# Shaping a nanobody against phosphoheptose isomerase 1

A phenylalanine ends the chain of phosphoheptose isomerase 1 from the Terrabacteria group, forming a hydrophobic patch with the leucine before it. The binder is a nanobody that covers this patch and the nearby helices and loops. Every structure and outcome here is computed, and none rests on a binding measurement.

Target sequence: MAIQEHVQSLVERYPVLEVNQSQIEETYHLFMKTIQSGGTIYMCGNGGSYSDGQHIVGELLKSFDKKRELNSRITEKLVSEYAEEGRYLADNLEAGIDSMVLGSQDAFAYAFSNDVDANLVFAQDLLTRGTEKDTLLCLSSSGNSKNVKYAAMIGKMIGMNVILLSGQQQGTIGEYTNCNILVPETETYKIQELHLPIYHCLCLAVEDSLF

Starting nanobody: QVQLVESGGGLVQAGGSLRLSCAASGRDVSKDPMGWYRQAPGKQRELVAAIAVGGYTFYGDFVKGRFTISRGNAKNTVYLQMNSLSVEDTAVYYCAAADSIGGVKGLDDPENYAYWGQGTQVTVSS

Computed backbone of the complex, before any changes:
């Protein structure tokens, strides 16, 4: 199923998202460019948006709606190295799409918050890991979360793709992005409710294209 | 055991077209990402095109819409249609089957391909 069909299906279920169609498609293409180049998809956000980032990681790292079989060489190598246990690993492990939520290493996050500045945890994590091949998806209902903005600024400086998923306004974060998906809501919980079907659509489309 | 055999190369005038084929044996190409690479004299091997198991295609920047990779349903074969050829496209073209660890990551890196054909020469004359 092509990205256009996935987006059409999304808009049929959520007509208010019609205004976001082109940015959702652009985000898909930026994701695909990162994957093609061997890069990583990073998410950052606070509270419910942090949980949304974790949800996206959970849909990318393993099979979501479609079996993602390991390729033949990995299977052969596992069996060659480990015999029956290798076959068990090969039969049960799945191909994944490399992704991560920034700030997910608690020892680092607590130490940096205490020793330096809590607003810079996401930016520091990204500076250490990020390359120009990668994509950062920023999730911020207001578009103005300082810690997310600093991560977006670092992502732009590195030359990676930077995307904002937000409410009706891009805020200050949107000044540092390649693409802004601005759902037509103003209240945080309603914004996050509309974010969920969008990132499900993206994860389905990416999986369908690759597997 | 596993063999990838390219064909369809040769001499062509600038502006012309060629269709390369890669016939596989000992492996089902529908279950692995497949790629076309090229190597000109004195240069590194570079990605021309790749096709994921799900059918998504991606191309080297130099392709600029001129080439199309596809997979043959019935013949365990991968194709590269090359149009609007120029002298800079002169190279040996290789078919490869990917073996990227953890999925489709890094299909533009030749180190992620486990099986390679012997190559077919494409020569574009001015």
């Amino acid at each position: 199923m092509a990205i256009q069909e996935h987006v059409q299906s999304l808009v049929e279920r959520y007509p208010v998202l019609e205004v976001n169609q082109s940015q959702i498609e652009e985000t898909y293409h930026l994701f695909m460019k990162t994957i093609q180049s061997g890069g990583t998809i990073y998410m950052c956000g606070n509270g419910g948006s942090y949980s949304d980032g974790q949800h996206i990681v959970g849909e990318l790292l393993k099979s979501f709606d479609k079996k993602r079989e390991l390729n033949s060489r990995i299977t052969e190598k596992l069996v060659s190295e480990y015999a029956e246990e290798g076959r068990y690993l090969a039969d049960n492990l799945e191909a994944g799409i490399d992704s991560m939520v920034l700030g997910s290493q608690d020892a680092f996050a607590y130490a940096f918050s205490n020793d330096v500045d809590a607003n810079l945890v996401f930016a520091q994590d990204l500076l250490t890991r990020g390359t120009e091949k990668d994509t950062l998806l920023c999730l911020s209902s207001s578009g103005n979360s300082k810690n997310v903005k600093y991560a977006a600024m670092i992502g732009k400086m590195i030359g990676m793709n930077v995307i904002l998923l937000s409410g009706q306004q891009q805020g200050t974060i949107g000044e540092y992005t390649n693409c802004n998906i601005l759902v037509p809501e103003t209240e945080t919980y309603k914004i996050q409710e509309l974010h969920l079907p969008i990132y499900h659509c993206l994860c389905l489309a990416v999986e369908d294209s690759l597997f | 055991q596993v063999q990838l055999v390219e064909s369809g190369g040769g001499l062509v005038q600038a502006g012309g077209s060629l269709r390369l084929s890669c016939a596989a044996s000992g492996r089902d190409v529908s279950k692995d990402p497949m790629g076309w690479y090229r190597q000109a004299p004195g240069k590194q091997r570079e990605l021309v095109a790749a096709i994921a198991v799900g059918g998504y295609t991606f191309y080297g920047d130099f392709v600029k819409g001129r080439f199309t990779i596809s997979r043959g349903n019935a013949k365990n074969t991968v194709y590269l249609q090359m149009n609007s050829l120029s002298v800079e496209d002169t190279a040996v073209y290789y078919c490869a089957a990917a073996d990227s660890i953890g999925g489709v990551k890094g299909l533009d890196d030749p180190e992620n391909y486990a099986y390679w054909g012997q190559g077919t020469q494409v020569t574009v004359s001015s």

Numbering runs sequentially along each chain, without an antibody scheme. Each step mutates the working design, the best nanobody so far, and is compared with it.

## Step 1: F58Y and G106I

The binder's F58, in CDR2, rests against target Q36, while G106, in CDR3, grazes target I35 through G38. Is F58Y with G106I a neutral change for binding?

Prediction: No, it's detrimental. The variant cannot be placed reliably on the target. Both mutations add bulk near Q36, so crowding is plausible, but neither can be singled out.

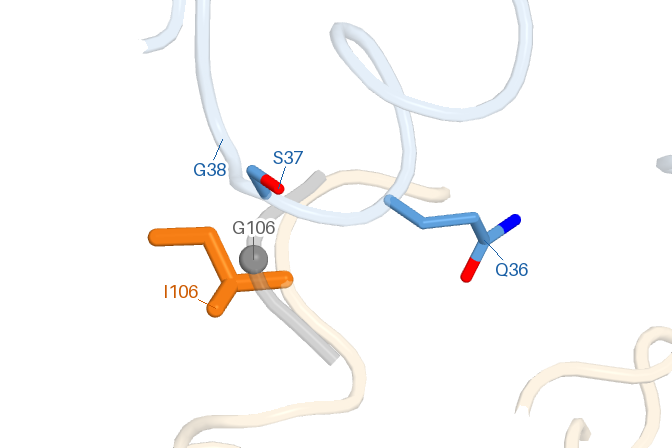
G106I beside target Q36, S37 and G38, with the old residue gray, the new one orange and target residues blue. Dashes in these pictures mark polar contacts in a single prediction; the text goes by what most predictions agree on, which may be fewer bonds.

## Step 2: G106L

How would binding shift with G106L alone, replacing the glycine that skims target I35 through G38?

Prediction: It would likely weaken. No dependable bound arrangement emerges. Glycine may be needed for its small size or its backbone flexibility.

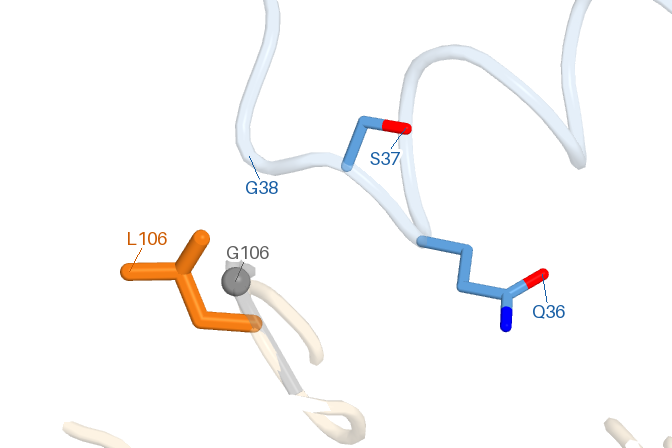
G106L beside target Q36, S37 and G38.

## Step 3: K105H

K105, in CDR3, lies against target G38 and forms a salt bridge with target D98. Is K105H an upgrade or a downgrade?

Prediction: Neither; a sideways move. Histidine contacts target G38, I97 and D98 and hydrogen-bonds to the D98 backbone. That may offset losing the salt bridge, a bond from binder D32 to target S72, and binder A114's contact with target R73.

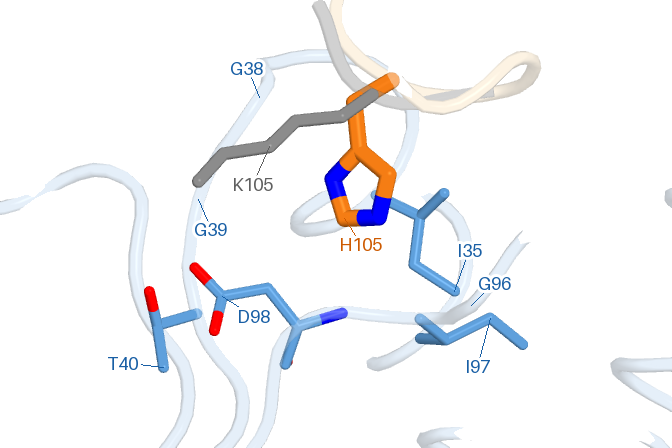
K105H among target G38, I97, D98 and their neighbours.

## Step 4: R27N

R27, in CDR1, makes a salt bridge with target E76. Is R27N neutral as far as binding goes?

Prediction: Yes, neutral. Asparagine finds no lasting contact. Elsewhere, binder D108 meets target Q36 and binder A114 leaves target R73. The bridge seems to contribute little, as is common for ion pairs exposed to water.

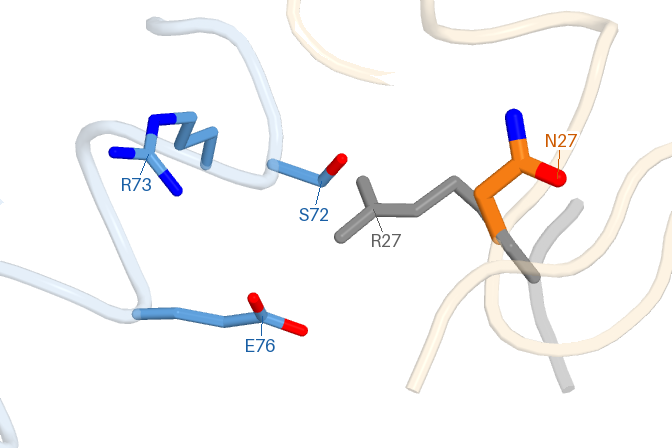
R27N near target S72, R73 and E76.

## Step 5: Y56L

Y56, in CDR2, nestles against target Y28, M32 and S209, and its backbone hydrogen-bonds to that of S209. How would binding respond to Y56L?

Prediction: It would likely weaken. The variant's position is uncertain. Leucine is hydrophobic but probably cannot reproduce tyrosine's fit against these helices.

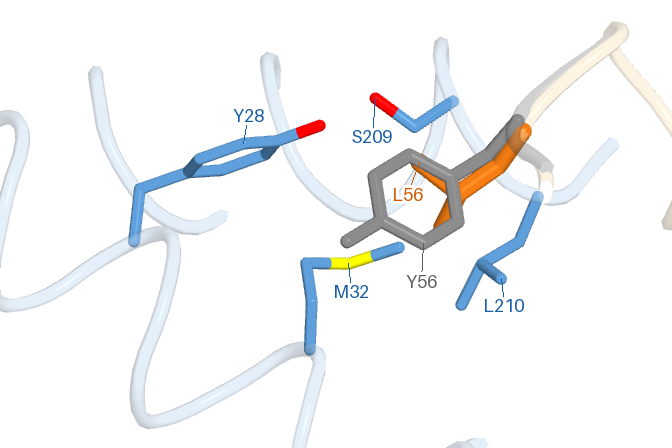
Y56L, laid onto the earlier design's pose, with target Y28, M32, S209 and L210.

## Step 6: A114W

A114, in CDR3, touches target R73. For binding, is A114W an upgrade or a downgrade?

Prediction: Neither. Tryptophan still meets R73, and binder D108 gains hydrogen bonds to target Q36 and S37. However, binder R27 loses target E76 and binder Y56 loses target Y28, so gains and losses may cancel.

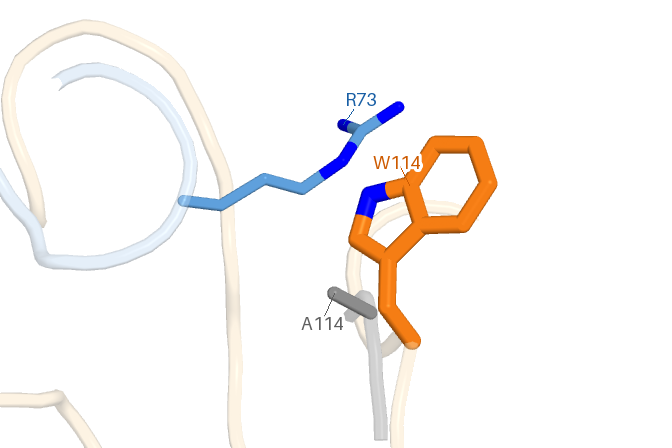
A114W beside target R73.

## Step 7: D32Y

D32, in CDR1, hydrogen-bonds to the side chain and backbone of target S72. Is D32Y a neutral change?

Prediction: No, it's detrimental. The complex cannot be modelled with confidence. A large ring may not fit where the short aspartate approaches the helix.

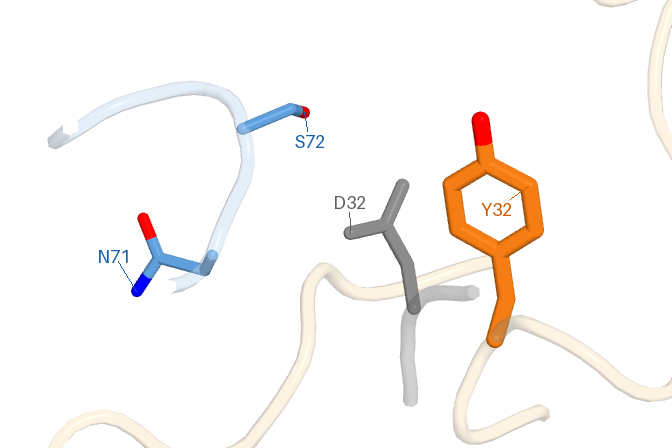
D32Y near target N71 and S72.

## Step 8: Y56E and D99H

Binder Y56 contacts target Y28, M32 and S209, and D99, in CDR3, forms a salt bridge with target R73. How would binding shift with Y56E and D99H together?

Prediction: It would probably weaken. No reliable placement is found. One mutation puts a charge by a largely hydrophobic surface and the other removes a charge partner of R73; either could be responsible.

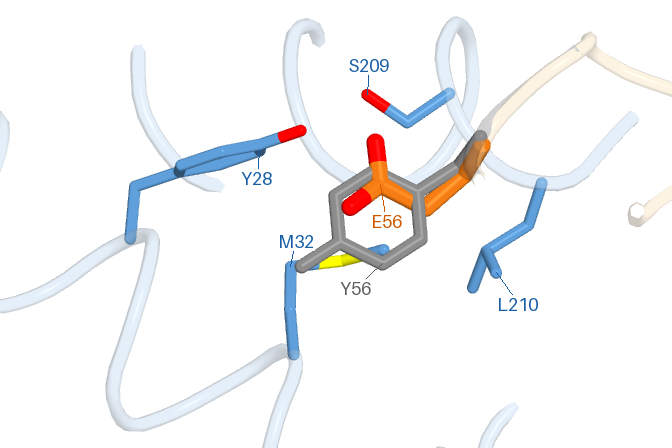
Y56E, laid onto the earlier design's pose, with target Y28, M32, S209 and L210.

## Step 9: Y56F

Y56F keeps the ring that lies against target Y28, M32 and S209 and removes only its hydroxyl. Is it an upgrade or a downgrade?

Prediction: A downgrade. The bound arrangement becomes uncertain, suggesting that a ring alone is insufficient. The hydroxyl shows no hydrogen bond to the target in the working design, so the contacts do not explain why.

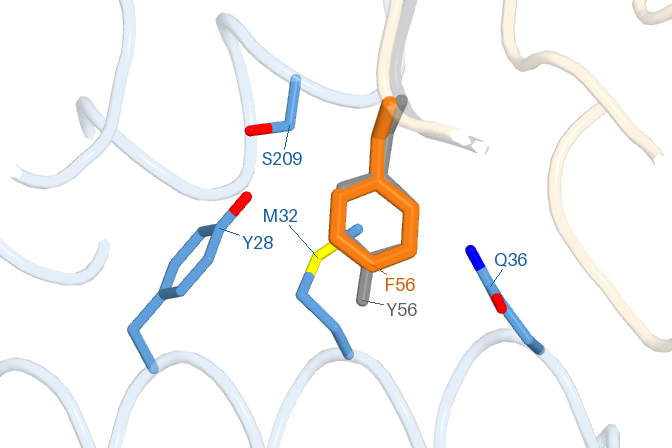
Y56F among target Y28, M32, Q36 and S209.

## Step 10: D32N and F58A

Binder D32 hydrogen-bonds to target S72, and binder F58 leans on target Q36. Is D32N with F58A neutral for binding?

Prediction: Yes, neutral. Asparagine keeps no stable contact, while alanine still reaches Q36. Binder Y56 gains a hydrogen bond to Q36 but leaves target Y28, and binder A114 leaves target R73. The S72 bonds look dispensable here, which points to bulk as the trouble with D32Y.

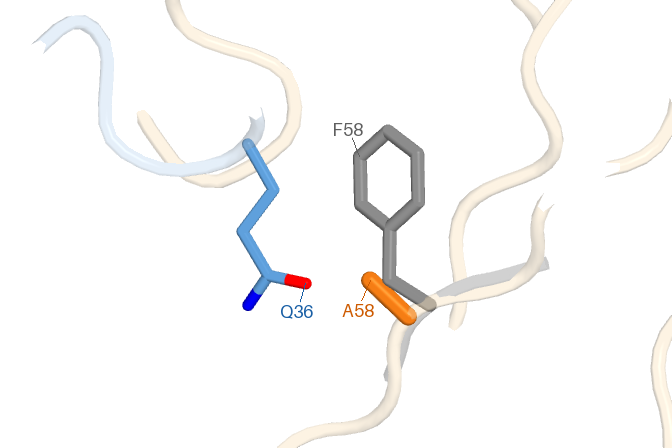
F58A beside target Q36.

## Step 11: K105L

Binder K105 touches target G38 and pairs with target D98. How would binding shift if the nanobody took on K105L?

Prediction: It would probably not shift. Leucine only brushes target I35, Q36 and G38, and hydrogen bonds from binder D32 to target S72 and binder S100 to target N71 disappear. As with histidine, the salt bridge appears optional.

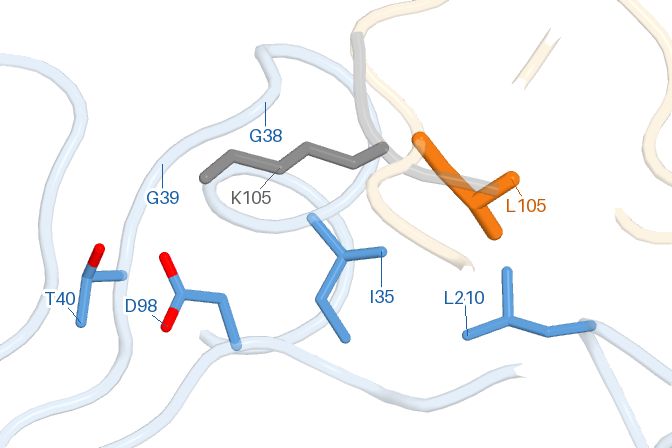
K105L near target I35, G38 and D98.

## Step 12: I101F

I101, in CDR3, sits against target I74. Is the I101F variant an upgrade or a downgrade?

Prediction: Neither; a sideways move. Phenylalanine makes the same contact and adds none. Either hydrophobic side chain seems able to cover I74.

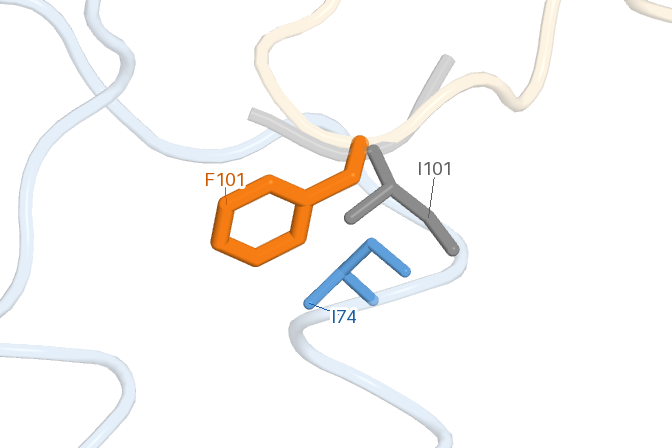
I101F beside target I74.

## Step 13: G54P and K105F

G54, in CDR2, shares a backbone hydrogen bond with target L210, and binder K105 contacts target G38 and D98. Is G54P with K105F a neutral change?

Prediction: No, it's detrimental. The variant has no convincing placement. Proline restricts the backbone and lacks an amide hydrogen, making it the likelier cause given that position 105 tolerates other residues. Neither mutation is tested alone, however.

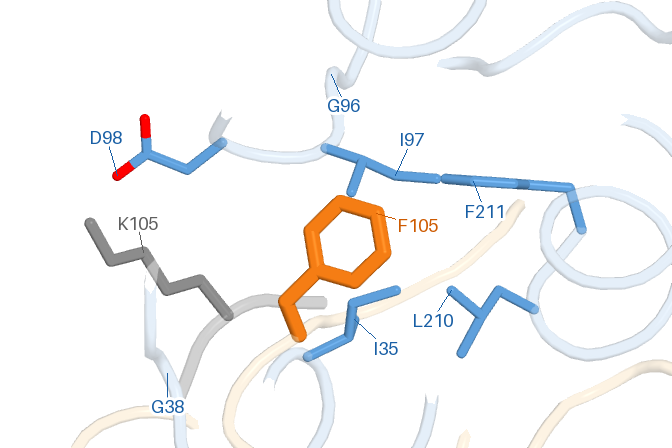
K105F among target I35, G38, D98 and their neighbours.

## Step 14: A98Y

The working design is still the starting nanobody. Its A98, in CDR3, makes only glancing contact with target N71. How would binding shift with A98Y?

Prediction: It would probably strengthen, by a large margin, and A98Y joins the working design. Tyrosine also just grazes N71. Binder D108 gains a backbone hydrogen bond with target Q36, while binder A114 loses target R73. These contacts do not explain so large a gain; perhaps the ring supports a favorable CDR3 shape.

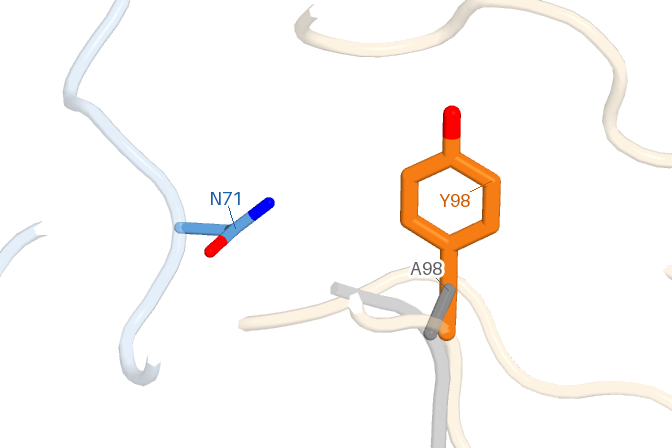
A98Y near target N71.

## Step 15: S100M

S100, in CDR3, hydrogen-bonds through its backbone to target N71. With A98Y in place, is S100M an upgrade or a downgrade?

Prediction: Neither, so serine stays. Methionine keeps the bond, and binder V104 gains a backbone bond with target G96. The side chain probably matters little because the main chain makes the contact.

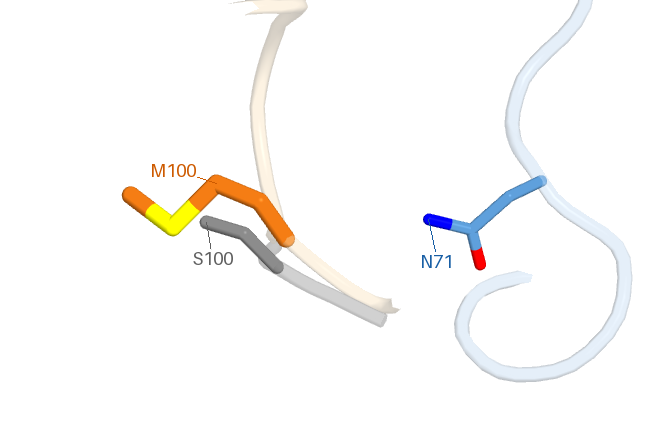
S100M beside target N71.

## Step 16: G103S

G103, in CDR3, lightly touches target N71 and I74. Is G103S neutral as far as binding goes?

Prediction: No, it's beneficial, and it is carried forward. Serine instead skims target G96 and D98. Binder G102 gains a backbone hydrogen bond with G96, binder Y59's backbone bonds to target Q36, and binder F58 reaches target L210. Since serine itself touches so little, it may act by settling the loop's conformation.

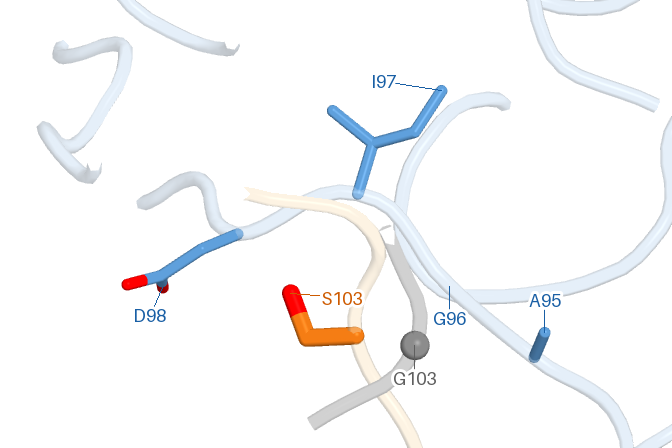
G103S near target A95, G96, I97 and D98.

## Step 17: V104I and Y115E

In CDR3, V104 now contacts target F211 and shares a backbone bond with target G96, while Y115 scarcely reaches target R73. How would binding shift with V104I and Y115E?

Prediction: It would probably strengthen, and both mutations are kept. Isoleucine retains valine's contacts and adds target L210. Glutamate lies along R73 and forms a salt bridge with it, although binder R27 now brings a like charge close to R73. Better hydrophobic coverage, charge pairing or both may account for the gain.

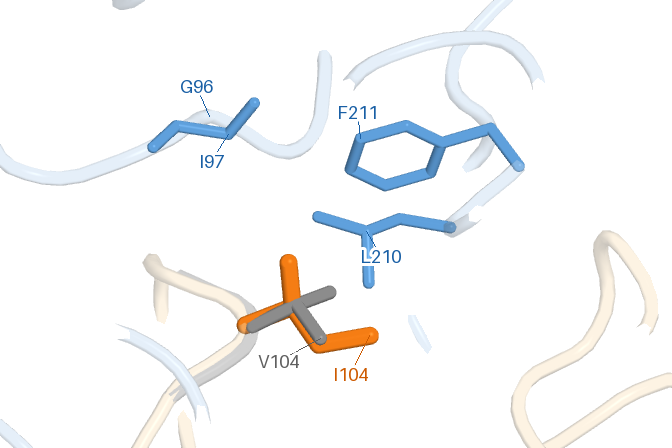
V104I among target G96, I97, L210 and F211.

## Step 18: Y56L

Binder Y56 still lies against target Y28, M32 and S209. In the current working design, is Y56L an upgrade or a downgrade?

Prediction: A large downgrade, so tyrosine stays. Leucine keeps M32 and S209, including the backbone bond, but misses Y28. Binder F58 also loses target M32 and L210, and binder Y59 loses its bond to target Q36. Tyrosine probably both spans this surface and holds the neighbouring CDR2 residues in place.

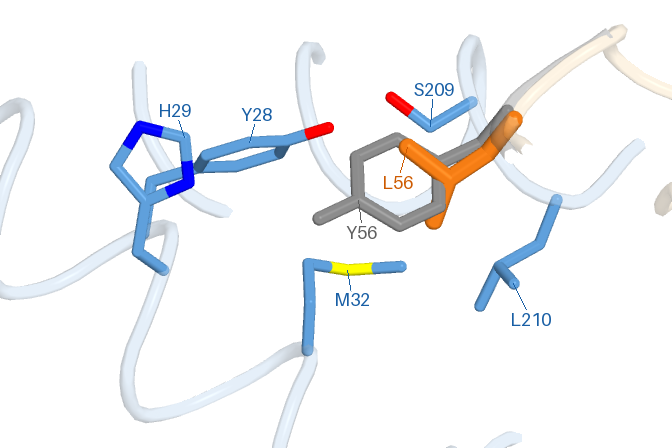
Y56L among target Y28, H29, M32, S209 and L210.

## Which design comes out best?

The best design carries A98Y, G103S, V104I and Y115E. It is predicted to bind far better than the starting nanobody, and its interface is modelled with confidence.

Final nanobody: QVQLVESGGGLVQAGGSLRLSCAASGRDVSKDPMGWYRQAPGKQRELVAAIAVGGYTFYGDFVKGRFTISRGNAKNTVYLQMNSLSVEDTAVYYCAAYDSIGSIKGLDDPENYAEWGQGTQVTVSS

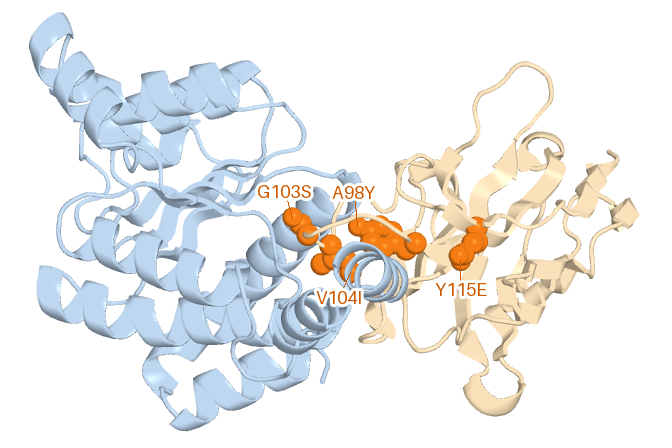
The final complex, with the target pale blue, the binder pale orange and side chains that differ from the start as orange spheres.

## What does this target want from a binder?

The predictions favor hydrophobic cover for target L210 and F211, supplied by binder A52, V53, F58 and I104, and a tyrosine at binder position 56 against target Y28, M32 and S209. In the favored design, the binder's acidic D99 and E115 pair with target R73, though the benefit of E115 is not separated from that of I104.

They also favor a CDR3 that bonds through its backbone: binder G102 and I104 to target G96, and binder G106 through D108 to target I35 and Q36. Tyrosine at binder position 98 and serine at 103 help with little direct contact, possibly by shaping that loop. Binder positions 27, 100, 101, 105 and 114 tolerate the single mutations tried, without gain.

The predictions argue against replacing binder Y56, even with phenylalanine, and against bulky residues at binder positions 32 and 106. Proline at binder position 54, whose backbone bonds to target L210, is also best avoided, although that evidence comes only from a paired mutation.